Substitutions in a minibinder against GrdX

The binder covers a patch of the GrdX protein from Tissierellia made of two neighbouring parts. One is a helix face that mixes hydrophobic and polar side chains, and the other is a loop running into a helical stretch that carries an arginine and a methionine.

Target sequence: MSIKIVSNNSLVKEKFDFVEFVDGDYLDVLKTTRDLIHKGSSLVTHPLPASIRMLFSSIRSIVIDDDKKFDENSTLVIEDSIEKYKLTMKNRNIDYKNVKDYEFVDLNLVENALEEYKAFCKM

Starting design: DDPLEIFKIFTKLIRKYKDKDKKRAKNLFILFEAFLDDVEEGEDDPEIIKEMKKQFEELKKEVEQ

Here is the predicted structure of the unmutated complex.
């Protein structure tokens, strides 16, 4: 399977065996994802959440496809996402108090994304 | 990430933990309320917000029982 999860979420690492685990914060997950995209991976999920409140979480999982397509759209999205993250978080604090709760939310988002991707690519 | 997807995840997790780990359910509820405030500021469709708040209040009553 060419799907990989770039994640700093311990619950995701425990559940799946195709995880590129990142020992760091949200920005570290974004940078690792960028490096993999530069090596040819494509984004399956968006690097940023729909709600700014969820950016206060240090926890993020990003699903990619290690398909070596060198997708230009994925490059543009990840670079924009890193820029937007840095600007948004410049004067704000990461919420380290609720890490375990964020891990549960993130795990469920990953599970939904994988189910949706599997259905889309049903072959 | 779709705000409705995150909404459903919070609801599911809170219901899962309300009888197993009340502290976690309460903390998830506090985060859920903060999330809804952010969605309300960014959402233009008042019917979506109205329905989300209705379901949130119903969940609040369910948890408080």
């Amino acid at each position: 399977m060419s799907i990989k999860i770039v994640s700093n979420n311990s619950l995701v690492k425990e559940k799946f065996d195709f995880v590129e685990f990142v020992d760091g914060d949200y920005l570290d997950v974004l940078k690792t994802t960028r490096d993999l995209i530069h090596k040819g991976s494509s984004l399956v999920t968006h690097p940023l959440p729909a709600s700014i409140r969820m950016l206060f979480s240090s926890i993020r999982s990003i699903v990619i496809d290690d398909d070596k397509k060198f997708d230009e759209n994925s490059t543009l999205v990840i670079e924009d996402s890193i820029e937007k993250y840095k600007l948004t978080m410049k004067n704000r604090n990461i919420d380290y108090k609720n890490v375990k709760d964020y891990e549960f939310v993130d795990l469920n988002l990953v599970e939904n994304a994988l189910e949706e991707y599997k259905a889309f690519c049903k072959m | 990430d779709d705000p409705l997807e995150i909404f459903k995840i919070f609801t599911k997790l809170i219901r899962k933990y309300k009888d197993k780990d009340k502290k976690r359910a309460k903390n998830l509820f506090i985060l859920f309320e903060a999330f809804l405030d952010d969605v309300e500021e960014g959402e233009d469709d008042p019917e979506i917000i109205k329905e989300m708040k209705k379901q949130f209040e119903e969940l609040k009553k369910e948890v408080e029982q």

The binder has 65 residues. Its first helix lies along F104, V105, N108, L109 and N112 of the target, and its second runs from the target's N98 and D101 across to S51, I52 and R53. Every structure here, and every gain, loss or tie in binding, is a computed estimate and not a measurement. Each mutant carries one substitution in the binder and is compared with the template, the best design so far, which at first is the starting design.

Variant L13A is predicted to lower affinity. In the template, L13 of the first helix rests against the target's F104 and V105, while the mutant yields no reliable model of the complex. Alanine is probably too short to cover this hydrophobic pair.

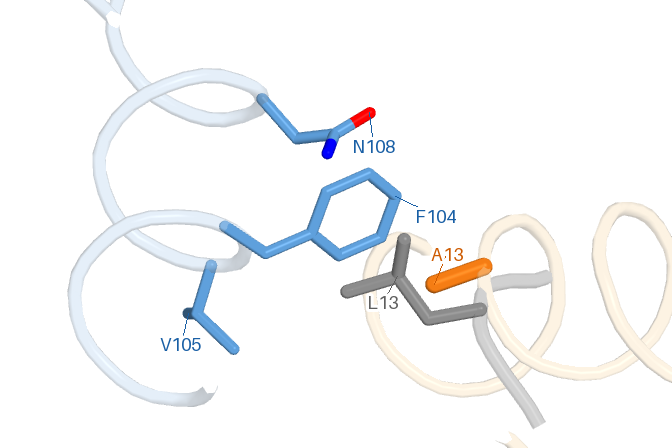
L13A beside the target's F104, V105 and N108, with the old side chain in gray, the new one in orange and target residues in blue. Throughout, dashed lines are the polar contacts of just the one model drawn; the text follows the consensus of the predictions, so the two can differ.

It seems from the modelling that the E5K variant binds the target less strongly than the template. E5, early in the first helix, lies against the target's L109 and N112 and hydrogen bonds to N112. The mutant cannot be placed with confidence. Lysine reverses the charge and cannot accept a hydrogen bond, and either change might be the cause.

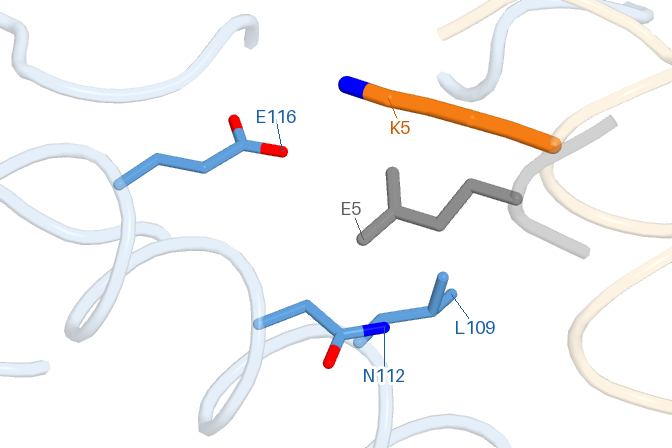
E5K with the target's L109, N112 and E116.

Following D1Y, the target is expected to be bound worse than by the template. D1, in the binder's N-terminal loop, touches the target's P49 and L109 and forms a salt bridge with R60. No dependable arrangement emerges with tyrosine, which removes the charge and may be too bulky here.

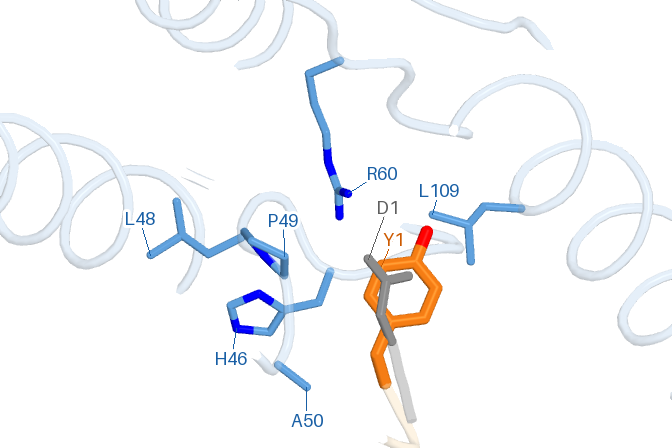
D1Y laid onto the template's pose, with the target's H46, L48, P49, A50, R60 and L109.

Variant F35W is predicted to preserve affinity. F35, in the second helix, touches the target's S51. Tryptophan adds a hydrogen bond to that serine and reaches R53 and M54 as well. Elsewhere, the binder's E5, L31 and A34 lose packing against N112, N98 and R53 respectively, which may cancel the gain. The template keeps F35.

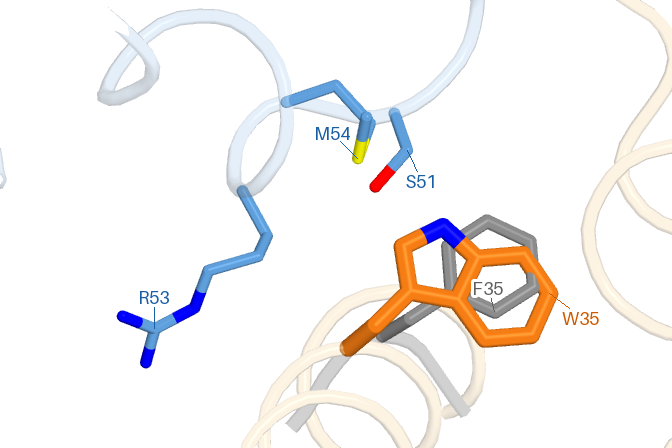
F35W with the target's S51, R53 and M54.

The D38A variant appears, by computation, to bind about as strongly as the template. D38, in the second helix, sits against the target's I52 and R53, with a salt bridge to R53 and a hydrogen bond to its backbone. Alanine gives these up and touches M54. The binder's F35 also moves from S51 to M54, and A34 leaves R53. New hydrophobic contact may compensate, or the exposed salt bridge may be worth little. D38 stays.

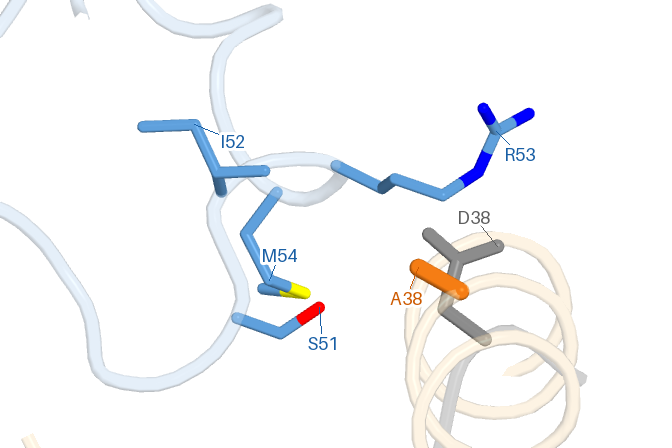
D38A with the target's S51, I52, R53 and M54.

With D2W, the target is predicted to be bound worse than by the template. D2, in the N-terminal loop, only grazes the target's A50, and the mutant has no trustworthy bound model. So faint a contact does not explain the loss, though a large ring may be hard to fit beside the target's loop.

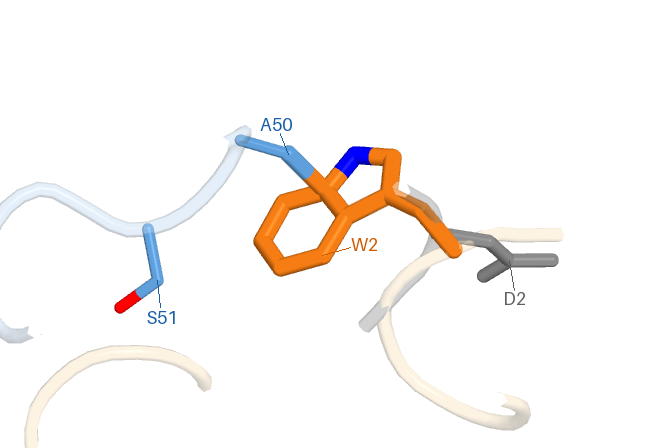
D2W with the target's A50 and S51.

Variant I9V is computed to leave affinity about unchanged. I9, in the first helix, nestles among the target's V105, N108 and L109, and valine reaches the same residues. The binder's I6 gains contact with L109 as D1 loses it. A branched hydrophobic side chain one carbon smaller apparently still fills the site. The template retains I9.

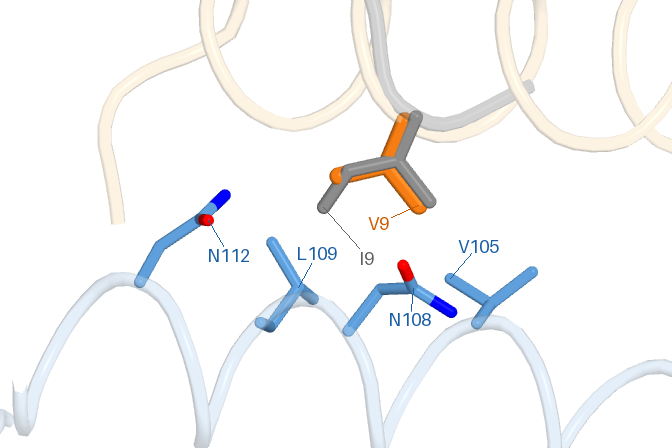
I9V with the target's V105, N108, L109 and N112.

The models suggest that the E5R variant binds less strongly than the template. As with lysine, no convincing complex is obtained to replace the one in which E5 lies on the target's L109 and hydrogen bonds to N112. Both results fit a position that prefers a hydrogen-bond acceptor to a long, positive side chain.

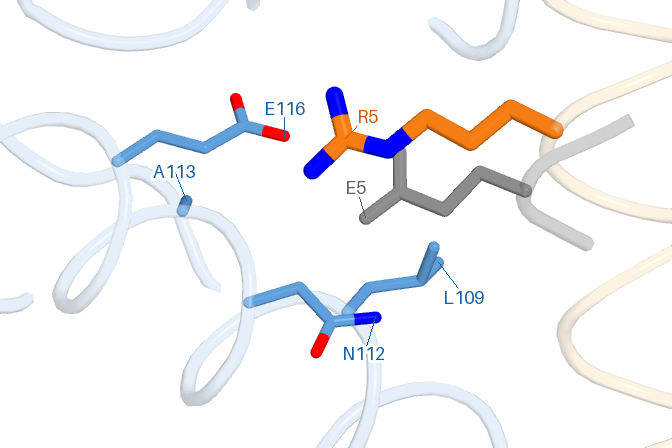
E5R with the target's L109, N112, A113 and E116.

Following D1L, the target is expected to be held less well than by the template. Leucine might suit the target's P49 and L109, which D1 touches, but it has no polar group to offer R60, and the mutant's placement is uncertain. As with tyrosine, losing a small polar side chain is a plausible cause.

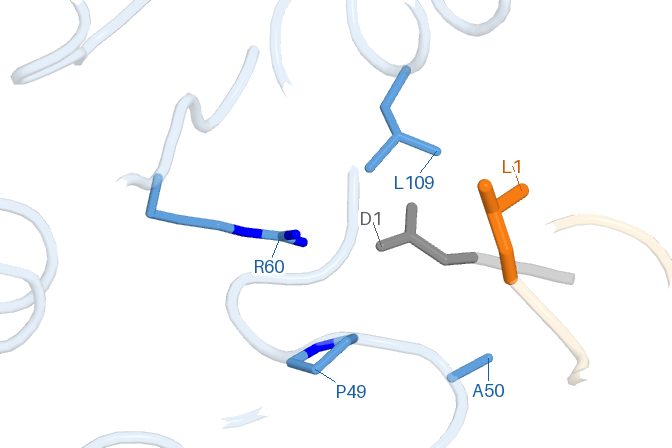
D1L with the target's P49, A50, R60 and L109.

Variant D1N is predicted to be neutral for affinity. Asparagine replaces the salt bridge to the target's R60 with a hydrogen bond, stays against L109 and trades the P49 contact for a backbone-to-backbone hydrogen bond with A50. The binder's E5 and A34 lose packing against N112 and R53. Taken with tyrosine and leucine, this suggests that small size and polarity matter more here than charge. The substitution is not kept.

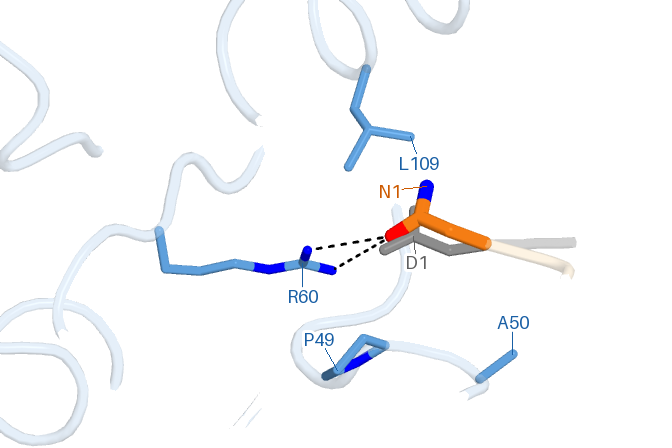
D1N with the target's P49, A50, R60 and L109.

It seems from the calculation that the P3R variant binds far more strongly than the template. P3, at the start of the first helix, touches the target's A50, and arginine extends that contact to S51. Its neighbours rearrange too. The binder's D2 now lies against P49 and hydrogen bonds to the backbone of A50, and I6 reaches M54, while D1 lets go of P49, R60 and L109. The arginine makes no salt bridge, so the gain may come from its reach, or from removing a rigid proline and letting the N-terminus settle differently. This mutant becomes the template.

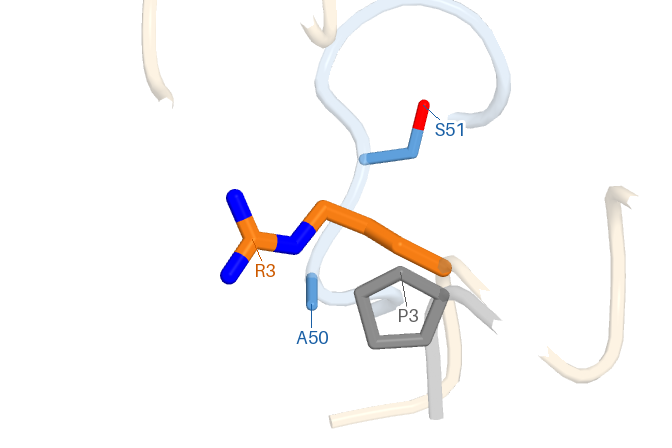
P3R with the target's A50 and S51.

After A34G, the target is predicted to be bound far worse than by the new template. A34, in the second helix, presses against the target's R53, which glycine hardly reaches. The binder's F35 also loses R53, R3 loses S51 and I6 loses M54. New contacts, from L31 to N98 and through hydrogen bonds from D38 to S51 and the R53 backbone, do not make up for this. The methyl group probably helps seat R53, and glycine may also loosen the helix.

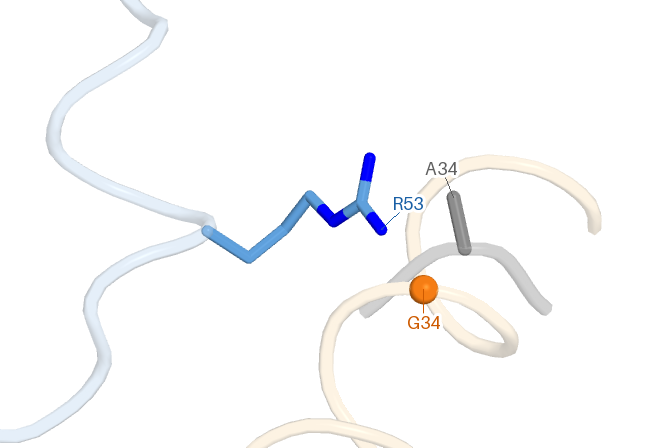
A34G with the target's R53.

Variant I9A is predicted to lower affinity sharply. The template's I9 fits among the target's V105, N108 and L109, whereas the alanine mutant gives no credible bound structure. Valine was tolerated here, so the likely problem is that a lone methyl group leaves too much of the site empty.

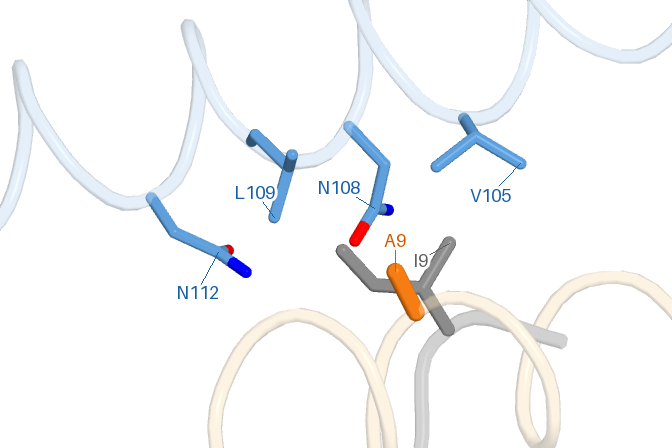
I9A with the target's V105, N108, L109 and N112.

In the models, the N27S variant appears to bind far more strongly than the template. N27, in the second helix, hydrogen bonded to the target's N98 and D101 in the starting design, but with P3R in place it only brushes D101. Serine makes a hydrogen bond to D101, and no other contact changes. Its short hydroxyl side chain seems better placed to donate to the carboxylate. The template now carries P3R+N27S.

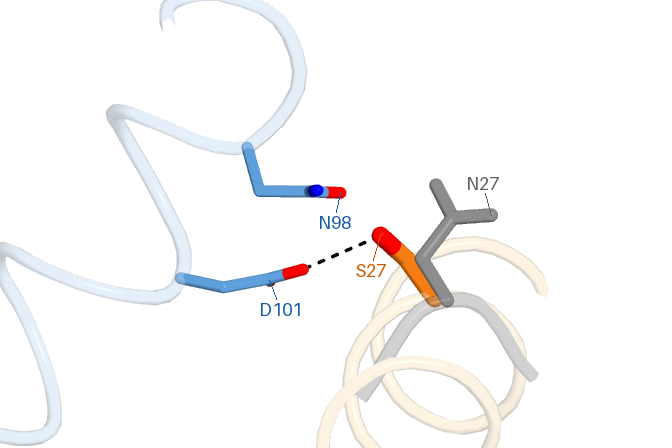
N27S with the target's N98 and D101.

Following L31Q, the target is expected to be bound much worse than by the template. L31, in the second helix, by now lies against the target's R53 and Y102. Glutamine turns to N98 and D101 instead and hydrogen bonds to N98. The binder's A34 and F35 lose R53, and D38 loses I52. The new bond apparently cannot replace hydrophobic contact with the tyrosine ring and the arginine's aliphatic stem.

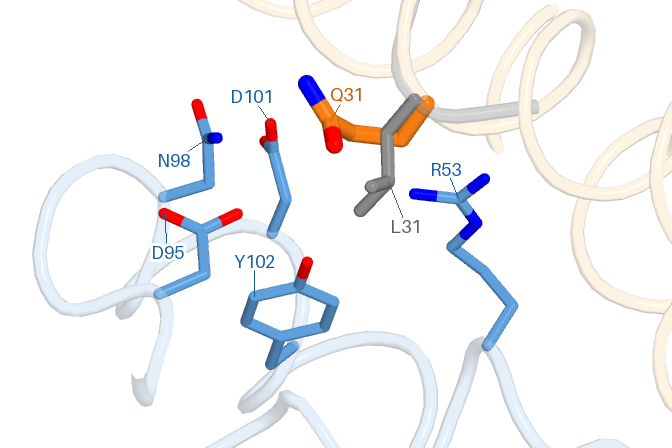
L31Q with the target's R53, D95, N98, D101 and Y102.

Variant I9A, now made on the P3R+N27S template, is computed to reduce affinity greatly. This time a complex can be examined. Alanine still touches the target's N108 but no longer reaches V105 or L109, and the binder's E5 loses L109 and N112, including its hydrogen bond. The bulk at position 9 thus seems to support the neighbouring helical turn as well.

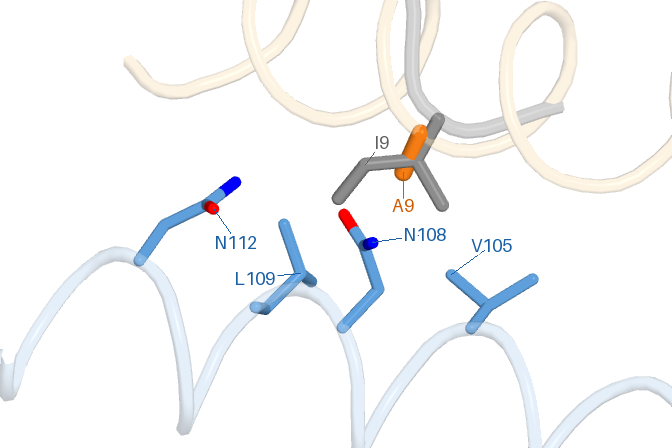
I9A on the P3R+N27S template, with the target's V105, N108, L109 and N112.

The prediction is that the I9Q variant binds far less strongly than the template. Glutamine is long enough to span the site that I9 occupies among the target's V105, N108 and L109, yet the model finds no secure placement for the mutant. Together with valine and alanine, this suggests that the position needs hydrophobic character as well as size.

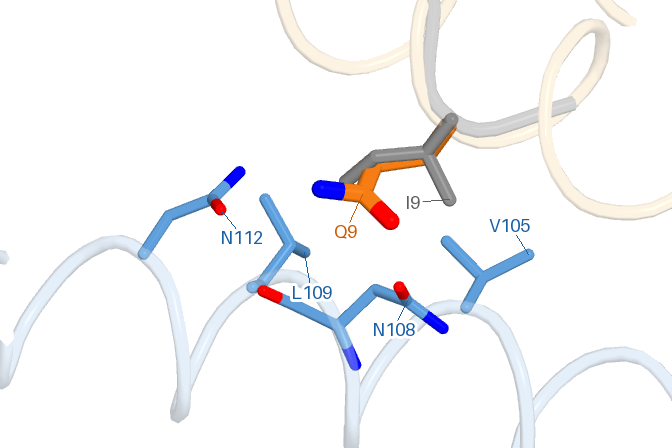
I9Q laid onto the template's pose, with the target's V105, N108, L109 and N112.

With A34G made on the P3R+N27S template, the target is predicted to be bound worse. Glycine exchanges alanine's side-chain contact with the target's R53 for a hydrogen bond from its own backbone, and the binder's L31 loses R53. The drop is smaller than on the earlier template, but again points to the value of the methyl group or of a firmer helix.

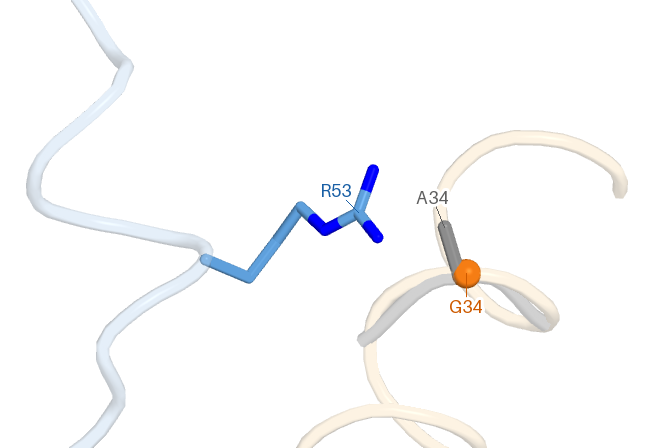
A34G on the P3R+N27S template, with the target's R53.

Variant F35W, on this same template, is expected to preserve affinity. F35 here touches the target's S51 and R53. Tryptophan keeps both, hydrogen bonds to S51 and reaches M54, while the binder's I6 loses M54 and A34 loses R53. As before, the larger ring seems to gain contacts at the expense of other residues, and it is not carried forward.

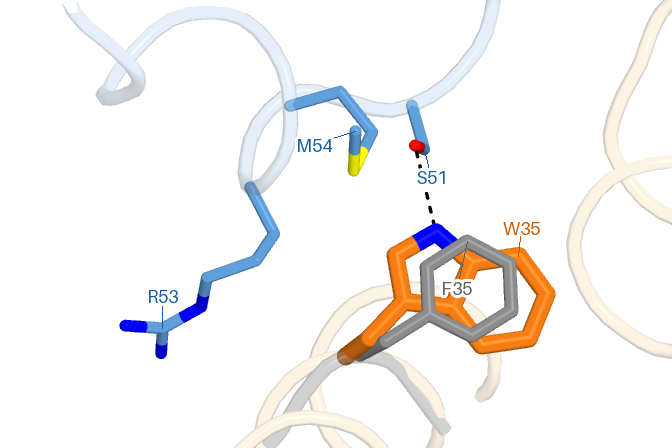
F35W on the P3R+N27S template, with the target's S51, R53 and M54.

The best design overall is P3R+N27S, whose interface is modelled with confidence and whose predicted binding is far better than that of the starting design.

Final sequence: DDRLEIFKIFTKLIRKYKDKDKKRAKSLFILFEAFLDDVEEGEDDPEIIKEMKKQFEELKKEVEQ

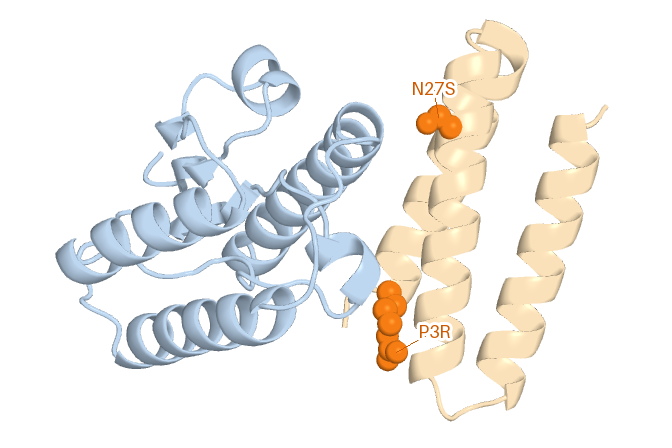
The whole final complex, with the target in pale blue, the binder in pale orange and the side chains that differ from the start as orange spheres.

On the target's helix face, the predictions favor hydrophobic cover for F104, V105 and L109. That means isoleucine or valine at binder position 9 and leucine at 13, with glutamate at 5 to hydrogen bond to N112. Around the target's R53 and Y102, they favor leucine at 31 and alanine at 34, while phenylalanine and tryptophan serve about equally at 35. The salt bridge from position 38 appears dispensable, at least in the starting design.

The largest predicted gains come from serine at 27, bonding to the target's D101, and from arginine in place of proline at 3, beside A50 and S51. Position 1, tested only before that change at 3, prefers a small polar residue to tyrosine or leucine. The predictions advise against alanine at 9 or 13, glutamine at 9 or 31, glycine at 34, lysine or arginine at 5, and tryptophan at 2. On this surface, an added hydrogen bond looks most useful when it leaves the surrounding hydrophobic contacts intact.